# Side-chain swaps in a minibinder against a gamma carbonic anhydrase family protein

The target is a gamma carbonic anhydrase family protein from Pseudomonadota.

Target sequence: SHHSPYNKAGYPTLIGEGVTVGHGCIIHACSIGDYSLIGMGACILDGARVERHGFVSAGAVVGPGKVVGEGELWVGNPARPARTLSDKEIESLHYSADHYVRLKD

Starting binder: SQDAIEVIMRHLNELQEYLQENPNATFEEAREFIRDLAREFREEVGEDEDSEEGPFNVDFFFFHMLSLVASFGIDPGDDVDELYDEFENI

Here is the predicted structure of the unmutated complex.
Amino acid sequence: SHHSPYNKAGYPTLIGEGVTVGHGCIIHACSIGDYSLIGMGACILDGARVERHGFVSAGAVVGPGKVVGEGELWVGNPARPARTLSDKEIESLHYSADHYVRLKD
Amino acid sequence: SQDAIEVIMRHLNELQEYLQENPNATFEEAREFIRDLAREFREEVGEDEDSEEGPFNVDFFFFHMLSLVASFGIDPGDDVDELYDEFENI
Repeated sequence: SHHSPYNKAGYPTLIGEGVTVGHGCIIHACSIGDYSLIGMGACILDGARVERHGFVSAGAVVGPGKVVGEGELWVGNPARPARTLSDKEIESLHYSADHYVRLKD
Repeated sequence: SQDAIEVIMRHLNELQEYLQENPNATFEEAREFIRDLAREFREEVGEDEDSEEGPFNVDFFFFHMLSLVASFGIDPGDDVDELYDEFENI
């Protein structure tokens, strides 16, 4: 399939501390807060923000300018909030960040 | 290990295929399928009697499975933390 080239408008992509990014994601000209998880194959489009502890489900498409709130799980295309994350899920985001970095070594 | 994440990704594909083929699946039906995947996951990443990673690997596995289930509009119900406790004991 056809794929837009890199955004030449110069919008930055800002990725916070401890963010886990699944395979095959498109993350472009957006900001992603600390300890968020971007699911496999997800798309985060221009101007979108994922706040701290945001979880974007596999395959989800977060539209331009949308904000995934702190501790929210967003799903689907177009992505919509499904629920807030449980305490165990928040803990898993932090453990994933530490575990994922070590695995890359 | 790097292998655990890759195994999770393969099982996500299997769950996706199941949900696509069973569009009226209930959470209970999806949960039973996920239980089978969790047993396969444990076998593939190995049992590690001394590792604190065991419970984390299962929780992380289930985290991805639940997010995919949610993407199909299937509600896991009220007590998600209890589901994690259940799956940690598979």

Every structure and binding outcome here comes from prediction, not measurement.

Trial 1. The binding call for Y84P is a large predicted loss against the starting design. In binder helix 4, Y84 rests against target K88 and E89 and hydrogen-bonds to E89. Proline cannot make that bond and tends to distort helices, and either could explain why the variant has no reliable placement on the target.

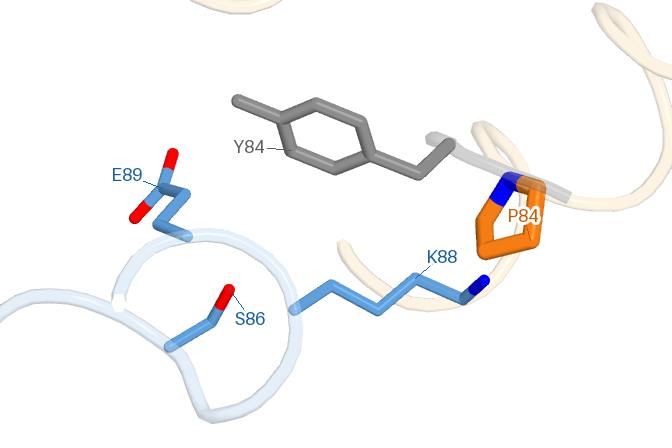
Y84P overlaid on the earlier pose near target S86, K88 and E89, with the old side chain gray, the new one orange and target residues blue. Dashes in these pictures mark polar contacts in a single prediction; only those that persist from model to model count as bonds in the text.

Trial 2. Applied to the starting design, N13E/Y84R/D85Y is predicted to disfavor binding. Binder N13 has no consistent target contact, but the other swaps remove the Y84 ring and D85's salt bridge to target K88. Arginine beside that lysine may add repulsion, though the pose is uncertain and no swap is isolated.

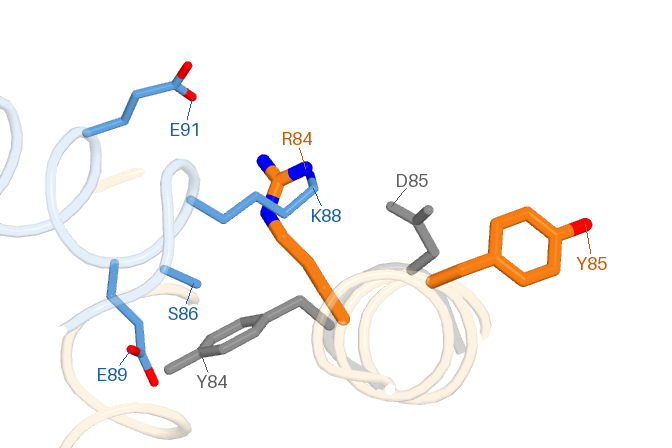
Y84R/D85Y overlaid on the earlier pose near target K88 and E89.

Trial 3. As a result of P76D, predicted affinity falls. This binder loop proline only grazes target R83, yet the variant cannot be placed with confidence. So light a contact does not explain the loss; proline may help shape the loop before helix 4.

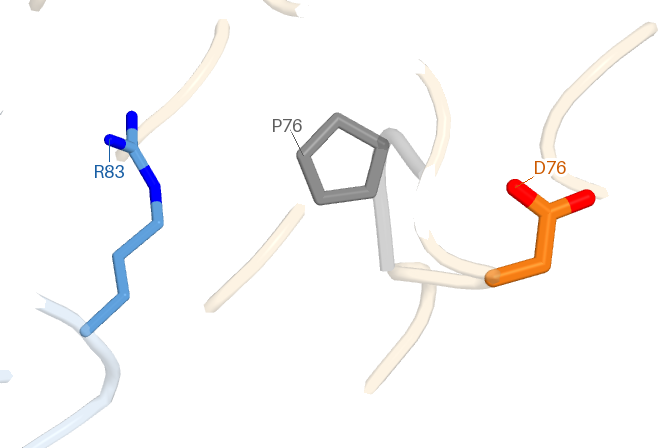
P76D overlaid on the earlier pose near target R83.

Trial 4. With A70E, the binder is predicted to hold the target more firmly. In binder helix 3, alanine only brushes target L73 and V75. Glutamate reaches target R83, lies against it and forms a salt bridge, the likely source of the gain. This becomes the best design so far.

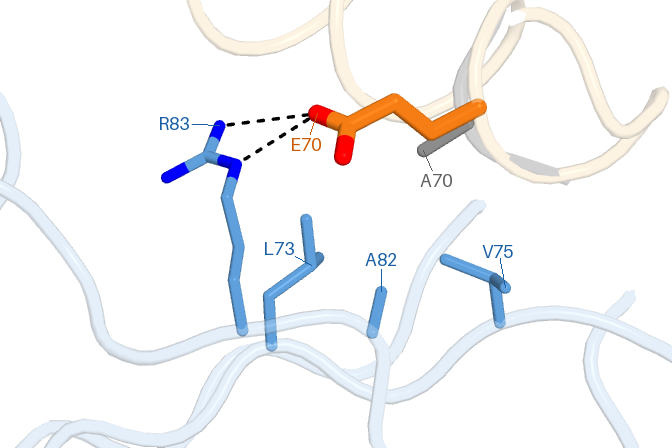
A70E among target L73, V75 and R83.

Trial 5. The computed call for N57D is essentially no change. In binder helix 3, aspartate gains a hydrogen bond to target Y95 where asparagine had no regular partner, and binder F60 also meets Y95. The cost of shedding water from a charged group may offset these additions. The swap is not kept.

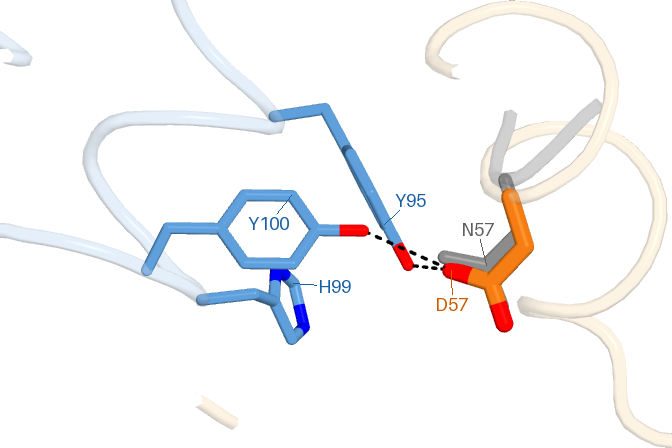
N57D near target Y95, H99 and Y100.

Trial 6. Applied to the best design so far, E88Q strongly disfavors predicted binding. E88, in binder helix 4, forms a salt bridge with target K88. Glutamine is similar in size but uncharged, and the variant has no dependable pose, which suggests that the charge matters.

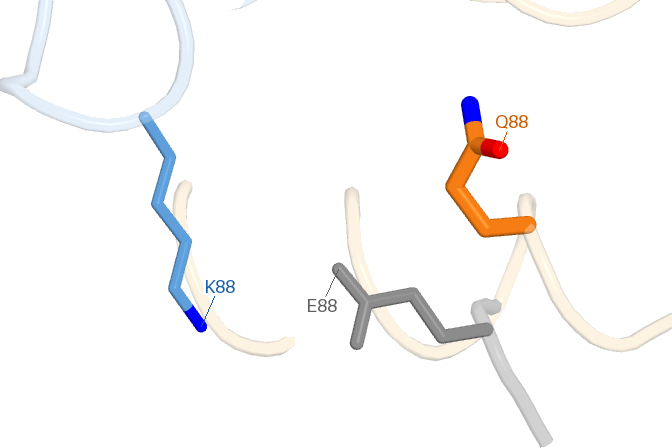
Binder swap E88Q beside target K88.

Trial 7. As a result of F63M, predicted affinity rises. In binder helix 3, phenylalanine contacts target F55, L85, E89, S92 and L93. Methionine keeps F55, E89 and L93, gives up the others and reaches target L37. A flexible chain may fit this largely hydrophobic patch better than a rigid ring. F63M is carried forward with A70E.

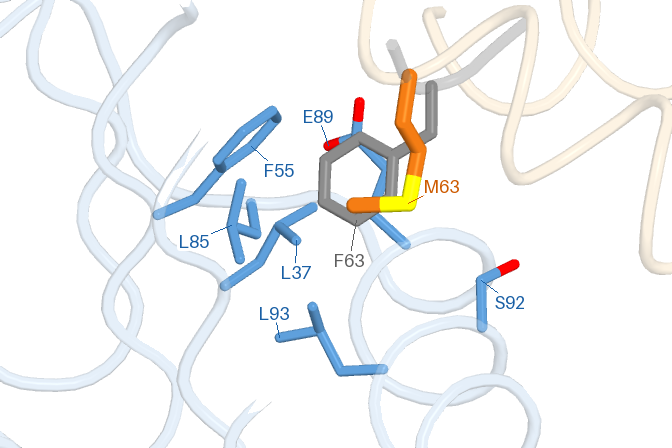
F63M among target L37, F55, E89 and L93.

Trial 8. With D48E/F60R/L66F, the modelled hold on the target is much weaker. Binder loop position 48 makes no lasting contact either way. In helix 3, F60 sits against target L37 and S96, whereas arginine only skims T20, L37, S92 and Y100. Binder position 66 loses its faint contact with target R83 and E89, and M63 leaves target L37. A charge in place of the nonpolar F60 may hurt, but the swaps cannot be separated.

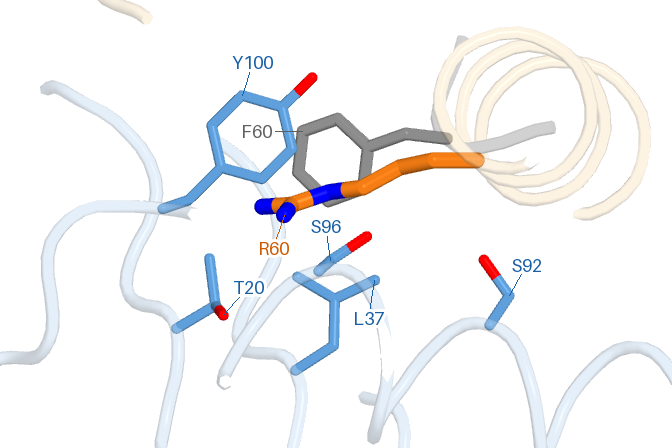
F60R near target L37, S92, S96 and Y100.

Trial 9. The predicted binding call for L12V is about even. Both side chains, in binder helix 1, touch target M40, so the smaller one seems sufficient for this hydrophobic contact. The best design so far keeps L12.

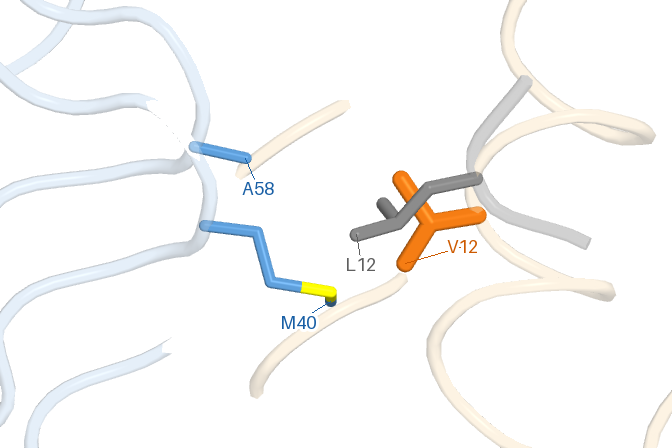
L12V beside target M40 and A58.

Trial 10. Applied to the best design so far, E53D/L66F/Y84R is predicted to disfavor binding sharply. In binder helix 3, D53 keeps contact with target H99 and adds a hydrogen bond, while F66 finds no stable partner. Binder R84 merely grazes target K88 and lacks tyrosine's bond to target E89, and binder V80 leaves target R83 and S86. A loosened helix 4 would fit the earlier losses involving position 84, though the other swaps may contribute.

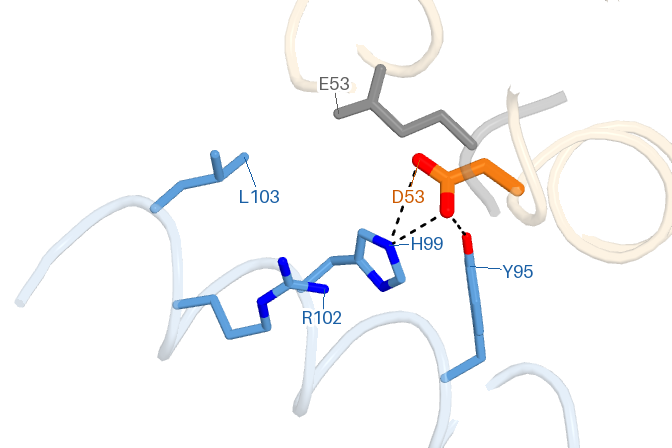
E53D near target Y95, H99 and R102.

Trial 11. As a result of F56E, predicted affinity is about unchanged. Glutamate in binder helix 3 lies against target Y95 as phenylalanine did, so a ring appears unnecessary here. Binder I8 loses target M40 and binder F60 loses target L37, without evident net cost. The swap is not adopted.

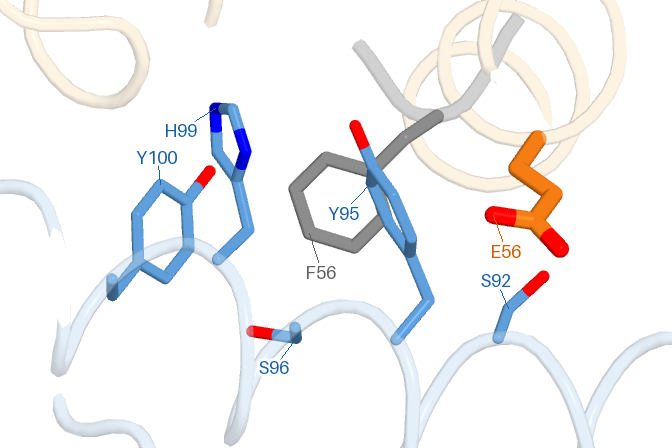
F56E near target Y95, S96 and H99.

Trial 12. With I5E/F56Q/F60L, the binder is expected to grip the target more firmly. In binder helix 1, E5 keeps isoleucine's contacts with target H23 and Y100 and adds M40. In helix 3, Q56 stays against target Y95, L60 trades target L37 for Y95 while keeping S96, and M63 trades target L37 for S92. Slimmer side chains may seat helix 3 better, but no single swap can take the credit. All three join the best design so far.

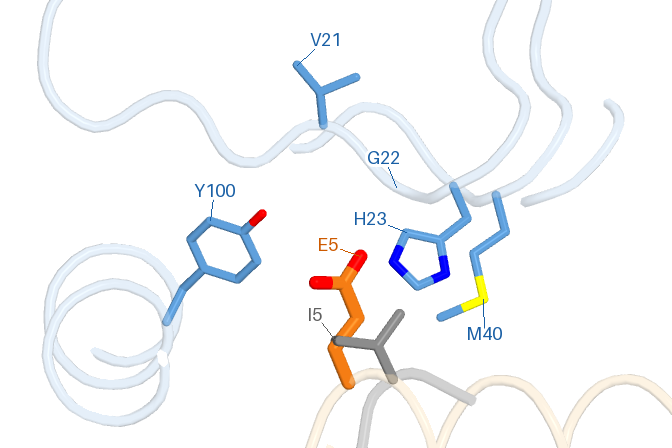
I5E among target H23, M40 and Y100.

Trial 13. The binding call for E5I/I8T/L66F is a large computed loss. In binder helix 1, I5 retains only target Y100, the smaller, polar T8 loses target M40, and M9 leaves target H23. Binder F66 again makes no regular contact, and V80 leaves target S86, although binder D59 gains target K88. Weaker helix 1 packing is a plausible cause, but L66F also appears in the large losses of trials 8 and 10.

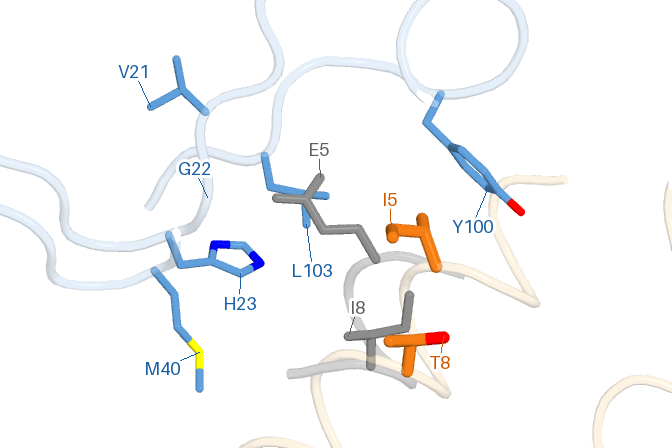
E5I/I8T near target H23, M40 and Y100.

Trial 14. Applied to the best design so far, E70F heavily disfavors binding in the model. The ring rests on target F55 and L73, the salt bridge to target R83 disappears, and the pose shifts. Binder E5, M63 and S67 gain contacts, while binder I8 loses target M40 and N57 loses target Y95. Since glutamate also beats alanine, position 70 seems to benefit from pairing with R83 more than from hydrophobic contact.

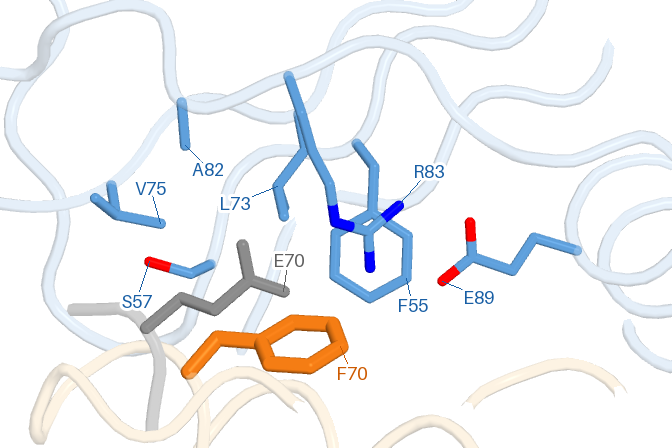
E70F among target F55, L73 and R83.

Trial 15. As a result of N57D/D59N/S67A, all in binder helix 3, predicted affinity is neither gained nor lost to any clear degree. Binder N57 by now hydrogen-bonds to target Y95, and aspartate does likewise. Binder position 59 stays peripheral, near target S92. Binder A67 keeps target F55 and L73 but loses serine's hydrogen bonds to target S57. Those bonds look dispensable unless another swap compensates. None of the swaps is kept.

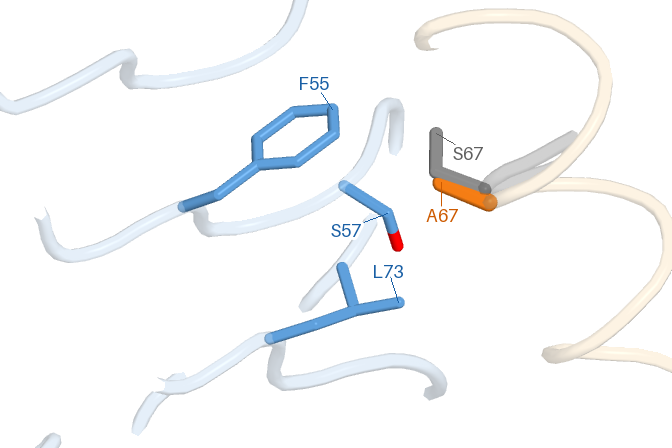
S67A beside target F55, S57 and L73.

Trial 16. With V80R, the predicted hold on the target weakens. Valine in binder helix 4 nestles against target R83 and S86. Arginine still touches R83 but brings a like charge close to it, a probable source of repulsion. Binder D81 also loses its hydrogen bond to target S86, and binder I8 loses target M40. V80 stays.

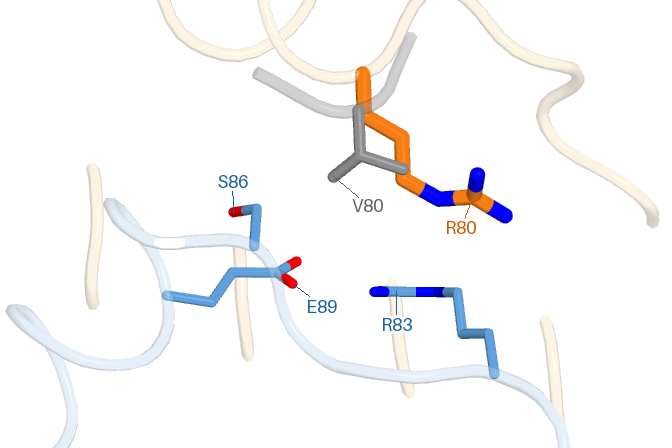
V80R near target R83 and S86.

The best design overall comes from trial 12 and carries I5E/F56Q/F60L/F63M/A70E. Its predicted binding is far better than the starting design's, and its interface is modelled with confidence.

Final binder: SQDAEEVIMRHLNELQEYLQENPNATFEEAREFIRDLAREFREEVGEDEDSEEGPQNVDLFFMHMLSLVESFGIDPGDDVDELYDEFENI

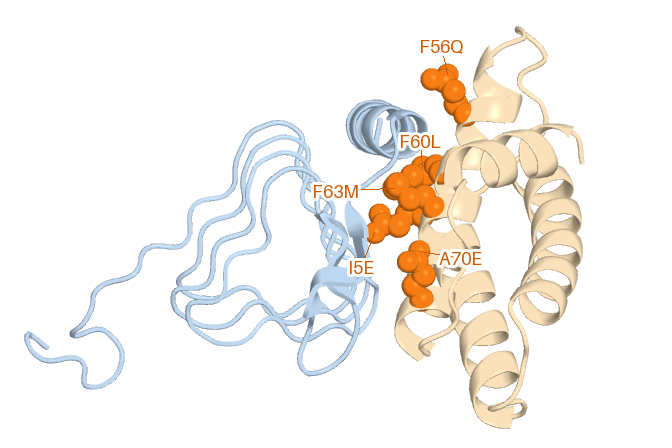
The final complex, with the target pale blue, the binder pale orange and side chains that differ from the start as orange spheres.

The predictions favor acidic partners for the target's basic residues: binder E70 for R83, and binder E88, alongside D85, for K88. They also favor keeping binder Y84 against target K88 and E89, nonpolar V80 against target R83 and S86, and the loop proline at 76.

In binder helix 3, methionine is preferred to phenylalanine at 63, facing target F55 and L93. Binder Q56 and L60 against target Y95, and E5 against target H23, M40 and Y100, are supported only as a group. Binder I8, M9 and L12 give M40 hydrophobic cover, and valine serves about as well at 12.

The predictions argue against proline at binder position 84, arginine at 80, a ring at 70 and removing the charge at 88. R60, R84 and F66 in the binder are suspect too, though each appears only in combination with other swaps.